Biochemist: An exposed strand edge offers backbone hydrogen bonds, but here they lie among charged and polar side chains that water already satisfies. How does a minibinder compete for such a site on this archaeal DUF6516 family protein?

The target sequence is: MADESDVVKEQTTYKDGMVRSITMRPTESDTYPCGWKYRLHFGDTNGNTILRYDNSHELEKGHERHTTDGVEIIDFPGMMVLHDRFLREVDEWWEQNE

The starting binder, 71 residues long, is: QNSTRWKRVEYPYRDRHGRERTGPADVRRRGPVLELRMTIYDPDRDAHRVFSREFNPARSNAGRALLRRLL

This is the structural model for those sequences.
Amino acid sequence: MADESDVVKEQTTYKDGMVRSITMRPTESDTYPCGWKYRLHFGDTNGNTILRYDNSHELEKGHERHTTDGVEIIDFPGMMVLHDRFLREVDEWWEQNE
Amino acid sequence: QNSTRWKRVEYPYRDRHGRERTGPADVRRRGPVLELRMTIYDPDRDAHRVFSREFNPARSNAGRALLRRLL
């Protein structure tokens, strides 16, 4: 997997127009106390969020998990653990909706 | 000077099933970092995966190894 010091961006476009988008940027900015600025997004064909993890407002809101049921604040488990969790959850979605 | 031309290399990735594969990637130096871009077709999901990575050769073994391949 990616080295924690490396910037990772990835976009997967599925034939039906669904998108999986990943951005993970290491940062020393005080705005991101966990050391990363990230957004892990899986969206439907209209761009609506099915699953998203982000910390764009980490200082005010912490680490957010967005689903169709709403927003949950999570404890940050580490960037690589969260990345693997996101990938697993997207795979589980596909298994249920194939 | 800030950026070199893109050069094609073979680069490892994991497919949807976790198997290690290689495929064509485009790499260039941009200032102190290497920028990598790669497009992978996943036939199982009929999906295109576009990877973009930045490596810093001063800070990572992967970056140093990749830089050597460009020289």
């Amino acid at each position: 997997m990616a080295d924690e010091s490396d910037v990772v961006k990835e976009q997967t476009t599925y034939k039906d127009g669904m998108v999986r988008s990943i951005t993970m940027r290491p940062t020393e900015s005080d705005t991101y106390p966990c050391g990363w600025k990230y957004r892990l997004h899986f969206g439907d064909t209209n761009g609506n969020t099915i699953l998203r993890y982000d910390n764009s407002h980490e200082l005010e809101k912490g680490h957010e998990r967005h689903t169709t049921d709403g927003v949950e604040i999570i404890d940050f488990p580490g960037m690589m653990v969260l990345h693997d969790r996101f990938l697993r959850e997207v795979d589980e979605w596909w298994e249920q909706n194939e | 000077q800030n950026s070199t031309r893109w050069k094609r290399v073979e680069y490892p990735y994991r497919d949807r099933h976790g198997r290690e594969r290689t495929g064509p990637a485009d790499v260039r130096r941009r200032g102190p970092v290497l920028e990598l871009r790669m497009t992978i077709y996943d036939p199982d999901r009929d999906a295109h995966r576009v990877f973009s990575r930045e490596f810093n050769p001063a800070r990572s073994n992967a970056g140093r190894a990749l830089l050597r391949r460009l020289l």

Structural biologist: Every structure and binding effect I describe, however reasonable, is computed rather than measured. The binder's fourth strand pairs with that edge: its Asp46, His48, Val50, Ser52 and Glu54 make backbone hydrogen bonds to target Lys15, Thr13, Gln11, Lys9 and Val7, respectively.

Biochemist: What does the edit F55M do?

Structural biologist: The calculation strongly favors it. On the pairing strand, binder Phe55 only grazes target Asp6, whereas methionine settles against it, perhaps because a flexible chain fits where a rigid ring cannot. The binder also gains contacts with target Met1, Val8 and Glu10. This design becomes the running best.

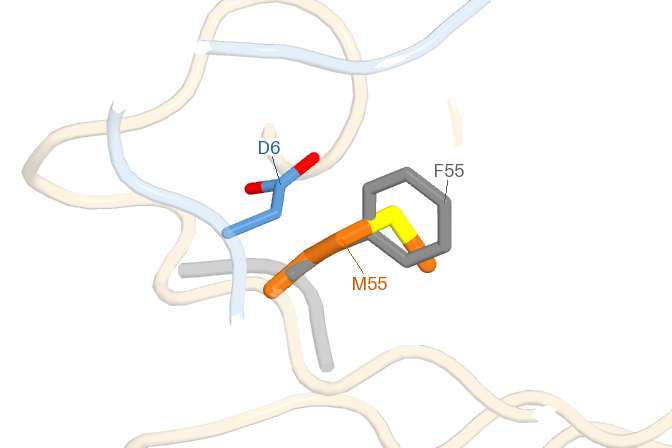
F55M is shown with the old side chain in gray, the new one in orange and target Asp6 in blue. In every panel, a dashed line is a polar contact in that particular model; the discussion ignores those that don't recur across predictions.

Biochemist: And S52T on top of that?

Structural biologist: It is predicted to be harmless, with no gain, so serine stays. Either residue bonds to target Lys9 through the backbone, which an extra methyl group leaves undisturbed.

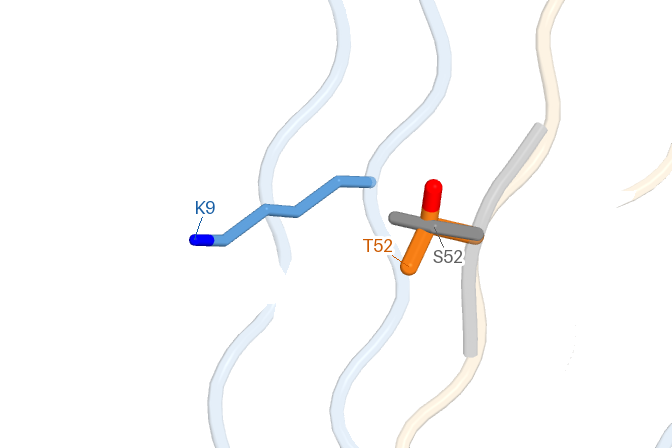
S52T is shown beside target Lys9.

Biochemist: How does S60M fare?

Structural biologist: It is strongly disfavored. Ser60, in a binder loop, rests against target Asp3 and hydrogen-bonds to target Asp6. Methionine is bulkier and has no hydroxyl to donate that bond. That may be the cause, but this design cannot be placed reliably, so its contacts are unknown.

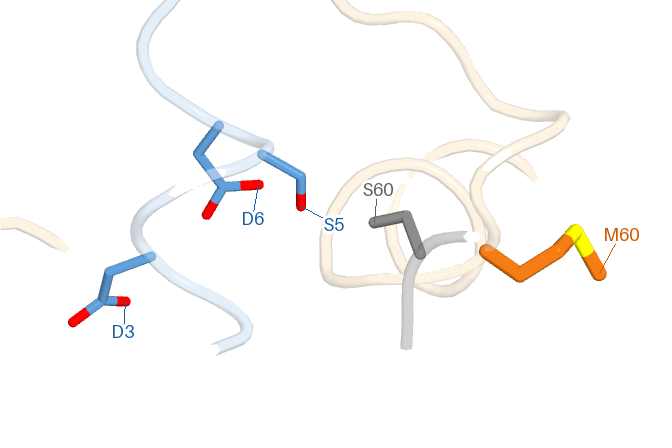
S60M is shown with target Asp3, Ser5 and Asp6.

Biochemist: What about F51V?

Structural biologist: That edit is predicted to be helpful, and it joins F55M in the running best. On the pairing strand, phenylalanine lies against target Val8, while valine meets target Glu10. Binder Arg49 and Arg53 lose some packing, so the contacts alone do not explain the gain. Valine's preference for strands may contribute.

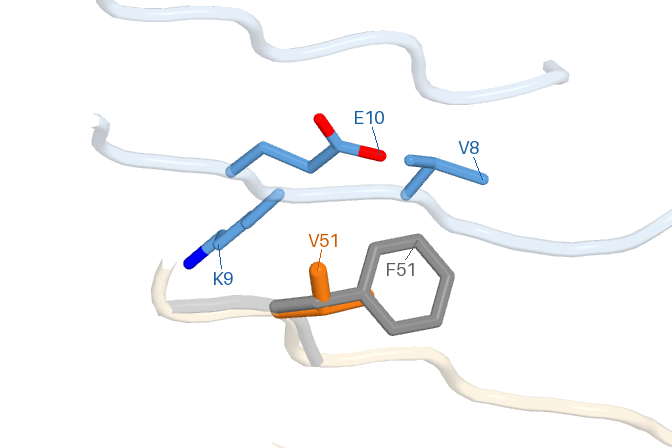
F51V is shown with target Val8, Lys9 and Glu10.

Biochemist: What happens with M55H?

Structural biologist: The calculation disfavors it, so methionine remains. Histidine still touches target Asp6 and adds a hydrogen bond to it, but binder Ser60 loses its own bond to that residue. The two donors may be competing for one partner.

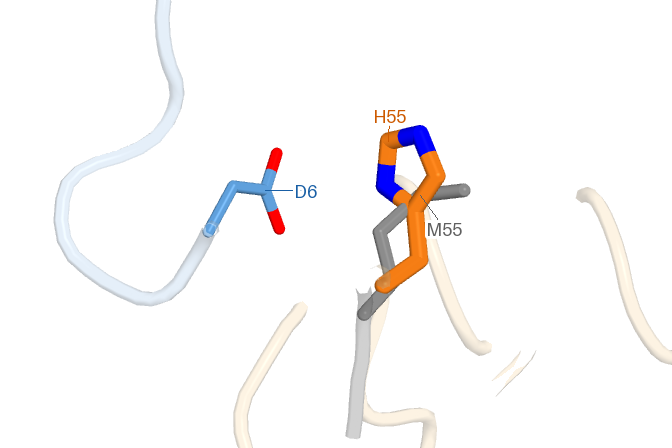
M55H is shown beside target Asp6.

Biochemist: How does R49N compare with the running best?

Structural biologist: It comes out about level and is not kept. Arg49, on the binder's pairing strand, forms a salt bridge with target Glu10 and touches target Thr12, but sits near the target's positive Arg20. Asparagine hydrogen-bonds to both Glu10 and Thr12 without that repulsion, which may offset losing this salt bridge and another between binder Asp46 and target Lys15.

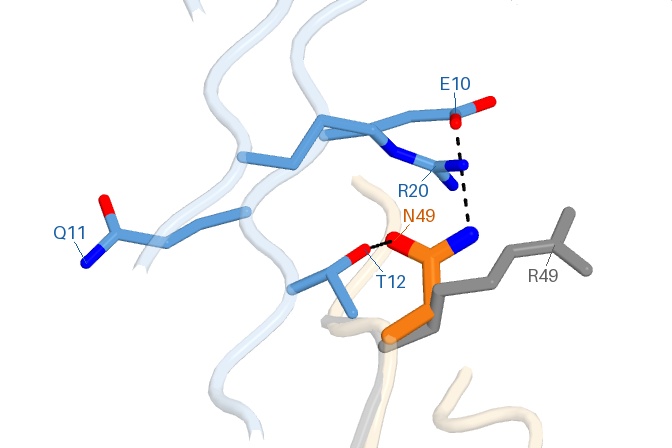
R49N is shown with target Glu10, Gln11, Thr12 and Arg20.

Biochemist: And R53N together with N56Y?

Structural biologist: The pair is predicted to be very harmful. Beforehand, the binder's strand residue Arg53 only brushes target Val7 and Val8, and its loop residue Asn56 has no lasting partner. The edited binder has no dependable placement, and neither edit can be blamed alone.

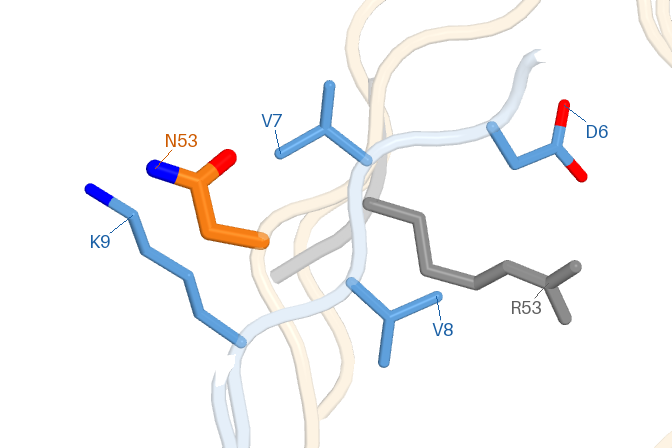
R53N is shown near target Asp6, Val7, Val8 and Lys9, with the variant laid onto the earlier design's pose.

Biochemist: What does S60D do?

Structural biologist: The calculation strongly disfavors it. The binder loop trades its hydrogen bond to target Asp6 for one to target Ser5, and brings a negative charge near target Asp3 and Asp6. Binder Met55 also loses its packing, and binder Arg49 its salt bridge. Repulsion probably contributes, but since neutral methionine also fares badly, the small hydroxyl donor itself seems to matter.

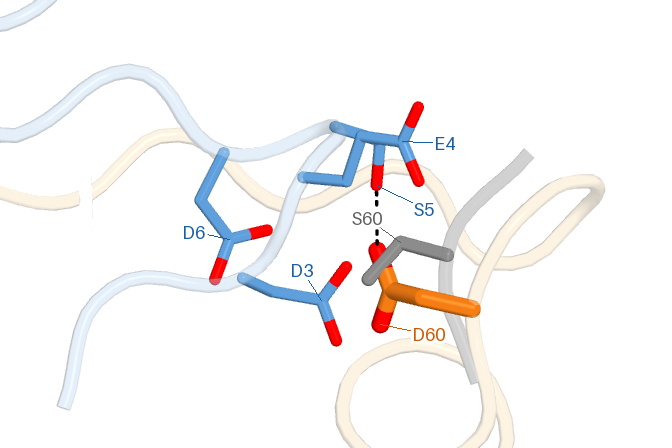
S60D is shown with target Asp3, Glu4, Ser5 and Asp6.

Biochemist: What about S52K with N56D?

Structural biologist: Together they are predicted to be neutral, and neither is carried forward. Binder Lys52 keeps the backbone bond to target Lys9, and binder position 56 still finds no steady partner, so neither new charge appears to be put to use.

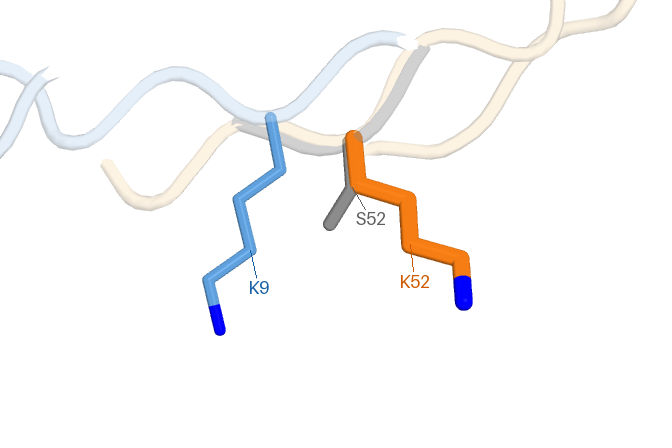
S52K is shown beside target Lys9.

Biochemist: How does R49L fare?

Structural biologist: It is predicted to be very harmful. Leucine still lies against target Thr12 but offers target Glu10 no polar partner, and new binder contacts with target Ala2 and Asp3 do not compensate. Since asparagine is tolerated here, the need seems to be for hydrogen bonding, with or without a charge.

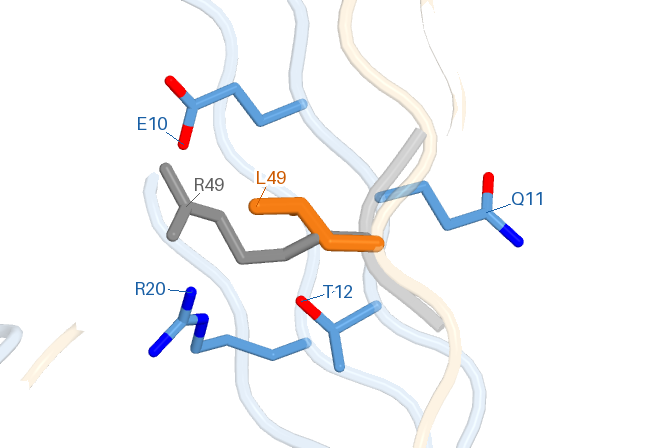
R49L is shown with target Glu10, Gln11, Thr12 and Arg20.

Biochemist: And R45G combined with S52G?

Structural biologist: That design is strongly disfavored. Arg45, in a binder loop, lies against target Tyr14 and Trp94 and forms a salt bridge with target Asp91; glycine merely skims target Lys15. Binder Gly52 keeps its backbone bond. Binder Glu54 gains salt bridges, but Met55 and Ser60 let go of target Asp6. Lost aromatic packing and a floppier backbone are both plausible causes, and the edits cannot be separated.

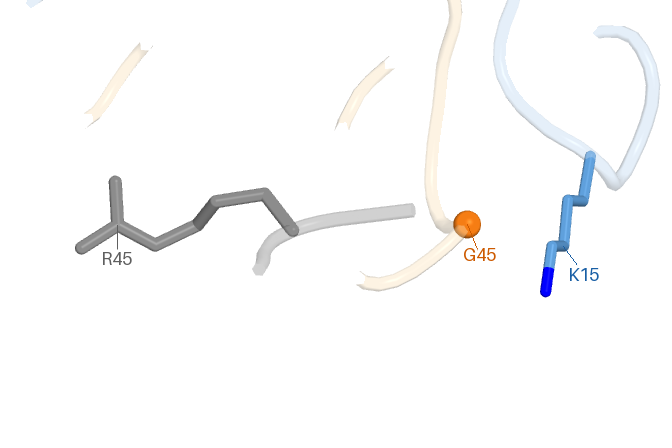
R45G is shown near target Lys15, with the old binder laid onto the new pose.

Biochemist: What happens with A47L?

Structural biologist: The calculation disfavors it by a wide margin. On the pairing strand, alanine touches target Tyr14, and leucine reaches target Thr12 as well. However, binder Arg45 comes away from target Tyr14 and Trp94, and binder Asp46 loses its salt bridge to target Lys15. The larger side chain seems to crowd out its neighbors.

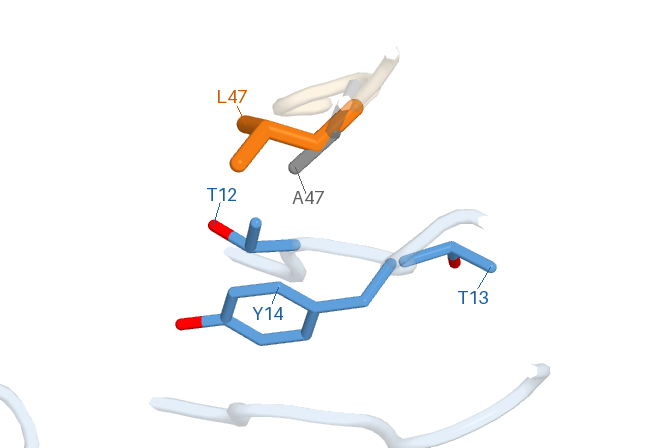
A47L is shown with target Thr12, Thr13 and Tyr14.

Biochemist: What does N61D do?

Structural biologist: It is predicted to be harmless, leaving the running best unchanged. Asn61, in the binder's first helix, has no persistent target contact. Aspartate gains a backbone-mediated hydrogen bond with target Asp3 but puts like charges close together, and the effects may cancel.

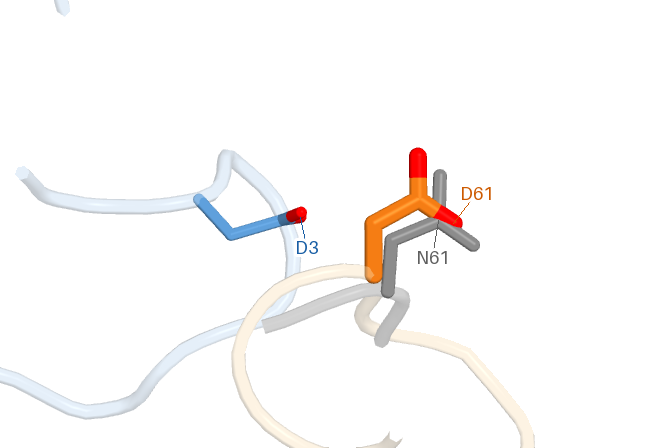
N61D is shown beside target Asp3.

Biochemist: And N61A?

Structural biologist: The calculation neither favors nor disfavors it, so asparagine stays. Alanine also makes a backbone hydrogen bond to target Asp3, this time without repulsion. That argues against simple cancellation and suggests the bond adds little.

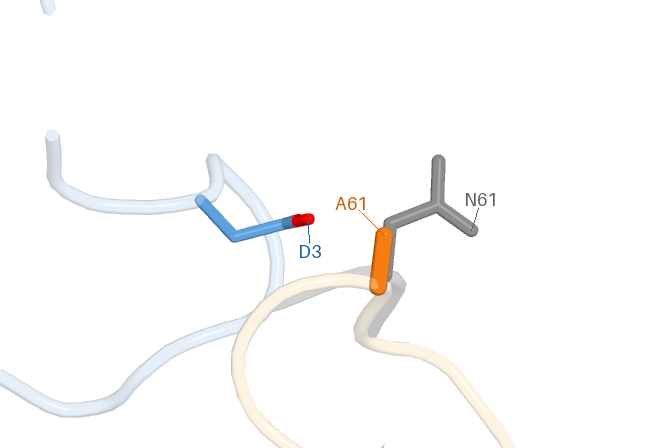
N61A is shown beside target Asp3.

Biochemist: How about A47T with M55F?

Structural biologist: This combination is predicted to be very harmful. Threonine keeps alanine's contact with target Tyr14, while phenylalanine meets target Ser5 instead of Asp6. Binder Arg45 leaves that tyrosine, and binder Asp46 loses its backbone bond to target Lys15. The earlier single edits suggest that both positions could contribute.

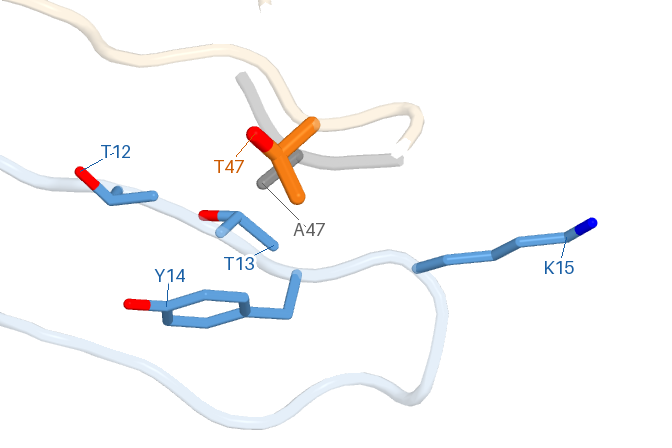
A47T is shown with target Thr12, Thr13, Tyr14 and Lys15.

Biochemist: What about R45L with V50I?

Structural biologist: The calculation disfavors the pair. Leucine preserves the packing against target Tyr14 and Trp94 but cannot form arginine's salt bridge with target Asp91. Isoleucine retains the strand's backbone bond to target Gln11. The lost charge may matter, though the extra bulk at binder position 50 cannot be ruled out.

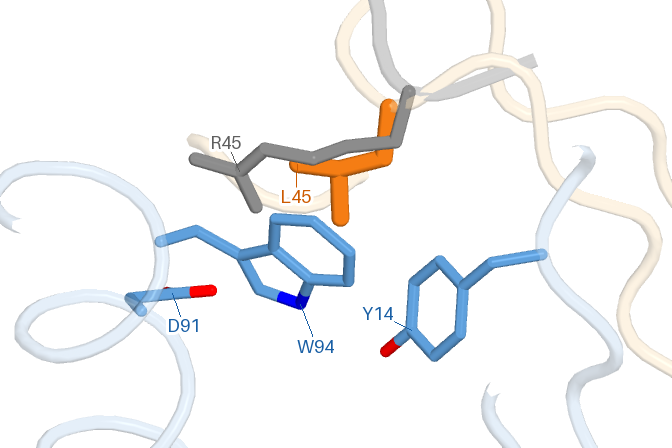
R45L is shown with target Tyr14, Asp91 and Trp94.

Biochemist: And H48T with V50N?

Structural biologist: The pair is predicted to be helpful, and both edits enter the running best. These strand positions keep their backbone bonds to target Thr13 and Gln11, so the contacts do not explain the gain. Small polar side chains may suit those polar neighbors, but neither edit can be credited alone.

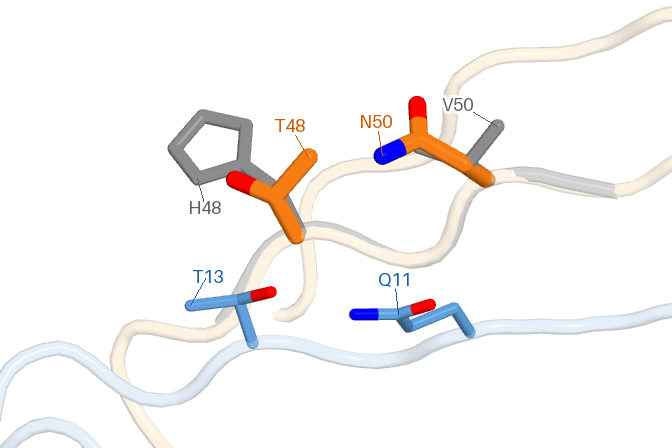
H48T and V50N are shown with target Gln11 and Thr13.

Biochemist: Which design is best overall?

Structural biologist: The one carrying H48T, V50N, F51V and F55M. The calculation strongly favors it over the start, and its interface is predicted with confidence.

Its sequence is: QNSTRWKRVEYPYRDRHGRERTGPADVRRRGPVLELRMTIYDPDRDATRNVSREMNPARSNAGRALLRRLL

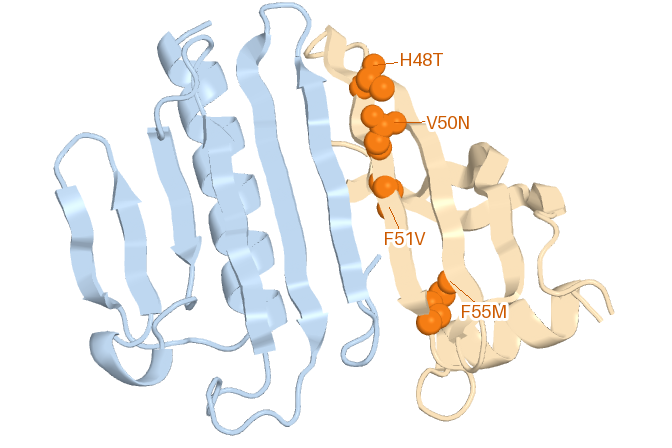
The whole final complex is shown with the target in pale blue, the binder in pale orange and the side chains that differ from the start as orange spheres.

Biochemist: So what does this target want from a binder?

Structural biologist: The predictions favor a strand that pairs with target Val7 through Lys15, using the backbone at binder positions 46, 48, 50, 52 and 54. Along it, they prefer threonine at 48 together with asparagine at 50, and valine over phenylalanine at 51. Binder position 49 does best with a polar partner for target Glu10, while 52 and the helix position 61 tolerate some variety.

At one end, they favor binder Arg45 against target Tyr14 and Trp94, with a small Ala47 leaving it room. At the other, they favor flexible binder Met55 against target Asp6, with binder Ser60 supplying a hydrogen bond to the same residue. They weigh against bulk at binder position 47, a purely hydrophobic side chain at 49, rings at 55, a large or acidic residue at 60, and glycines at 45 and 52 together.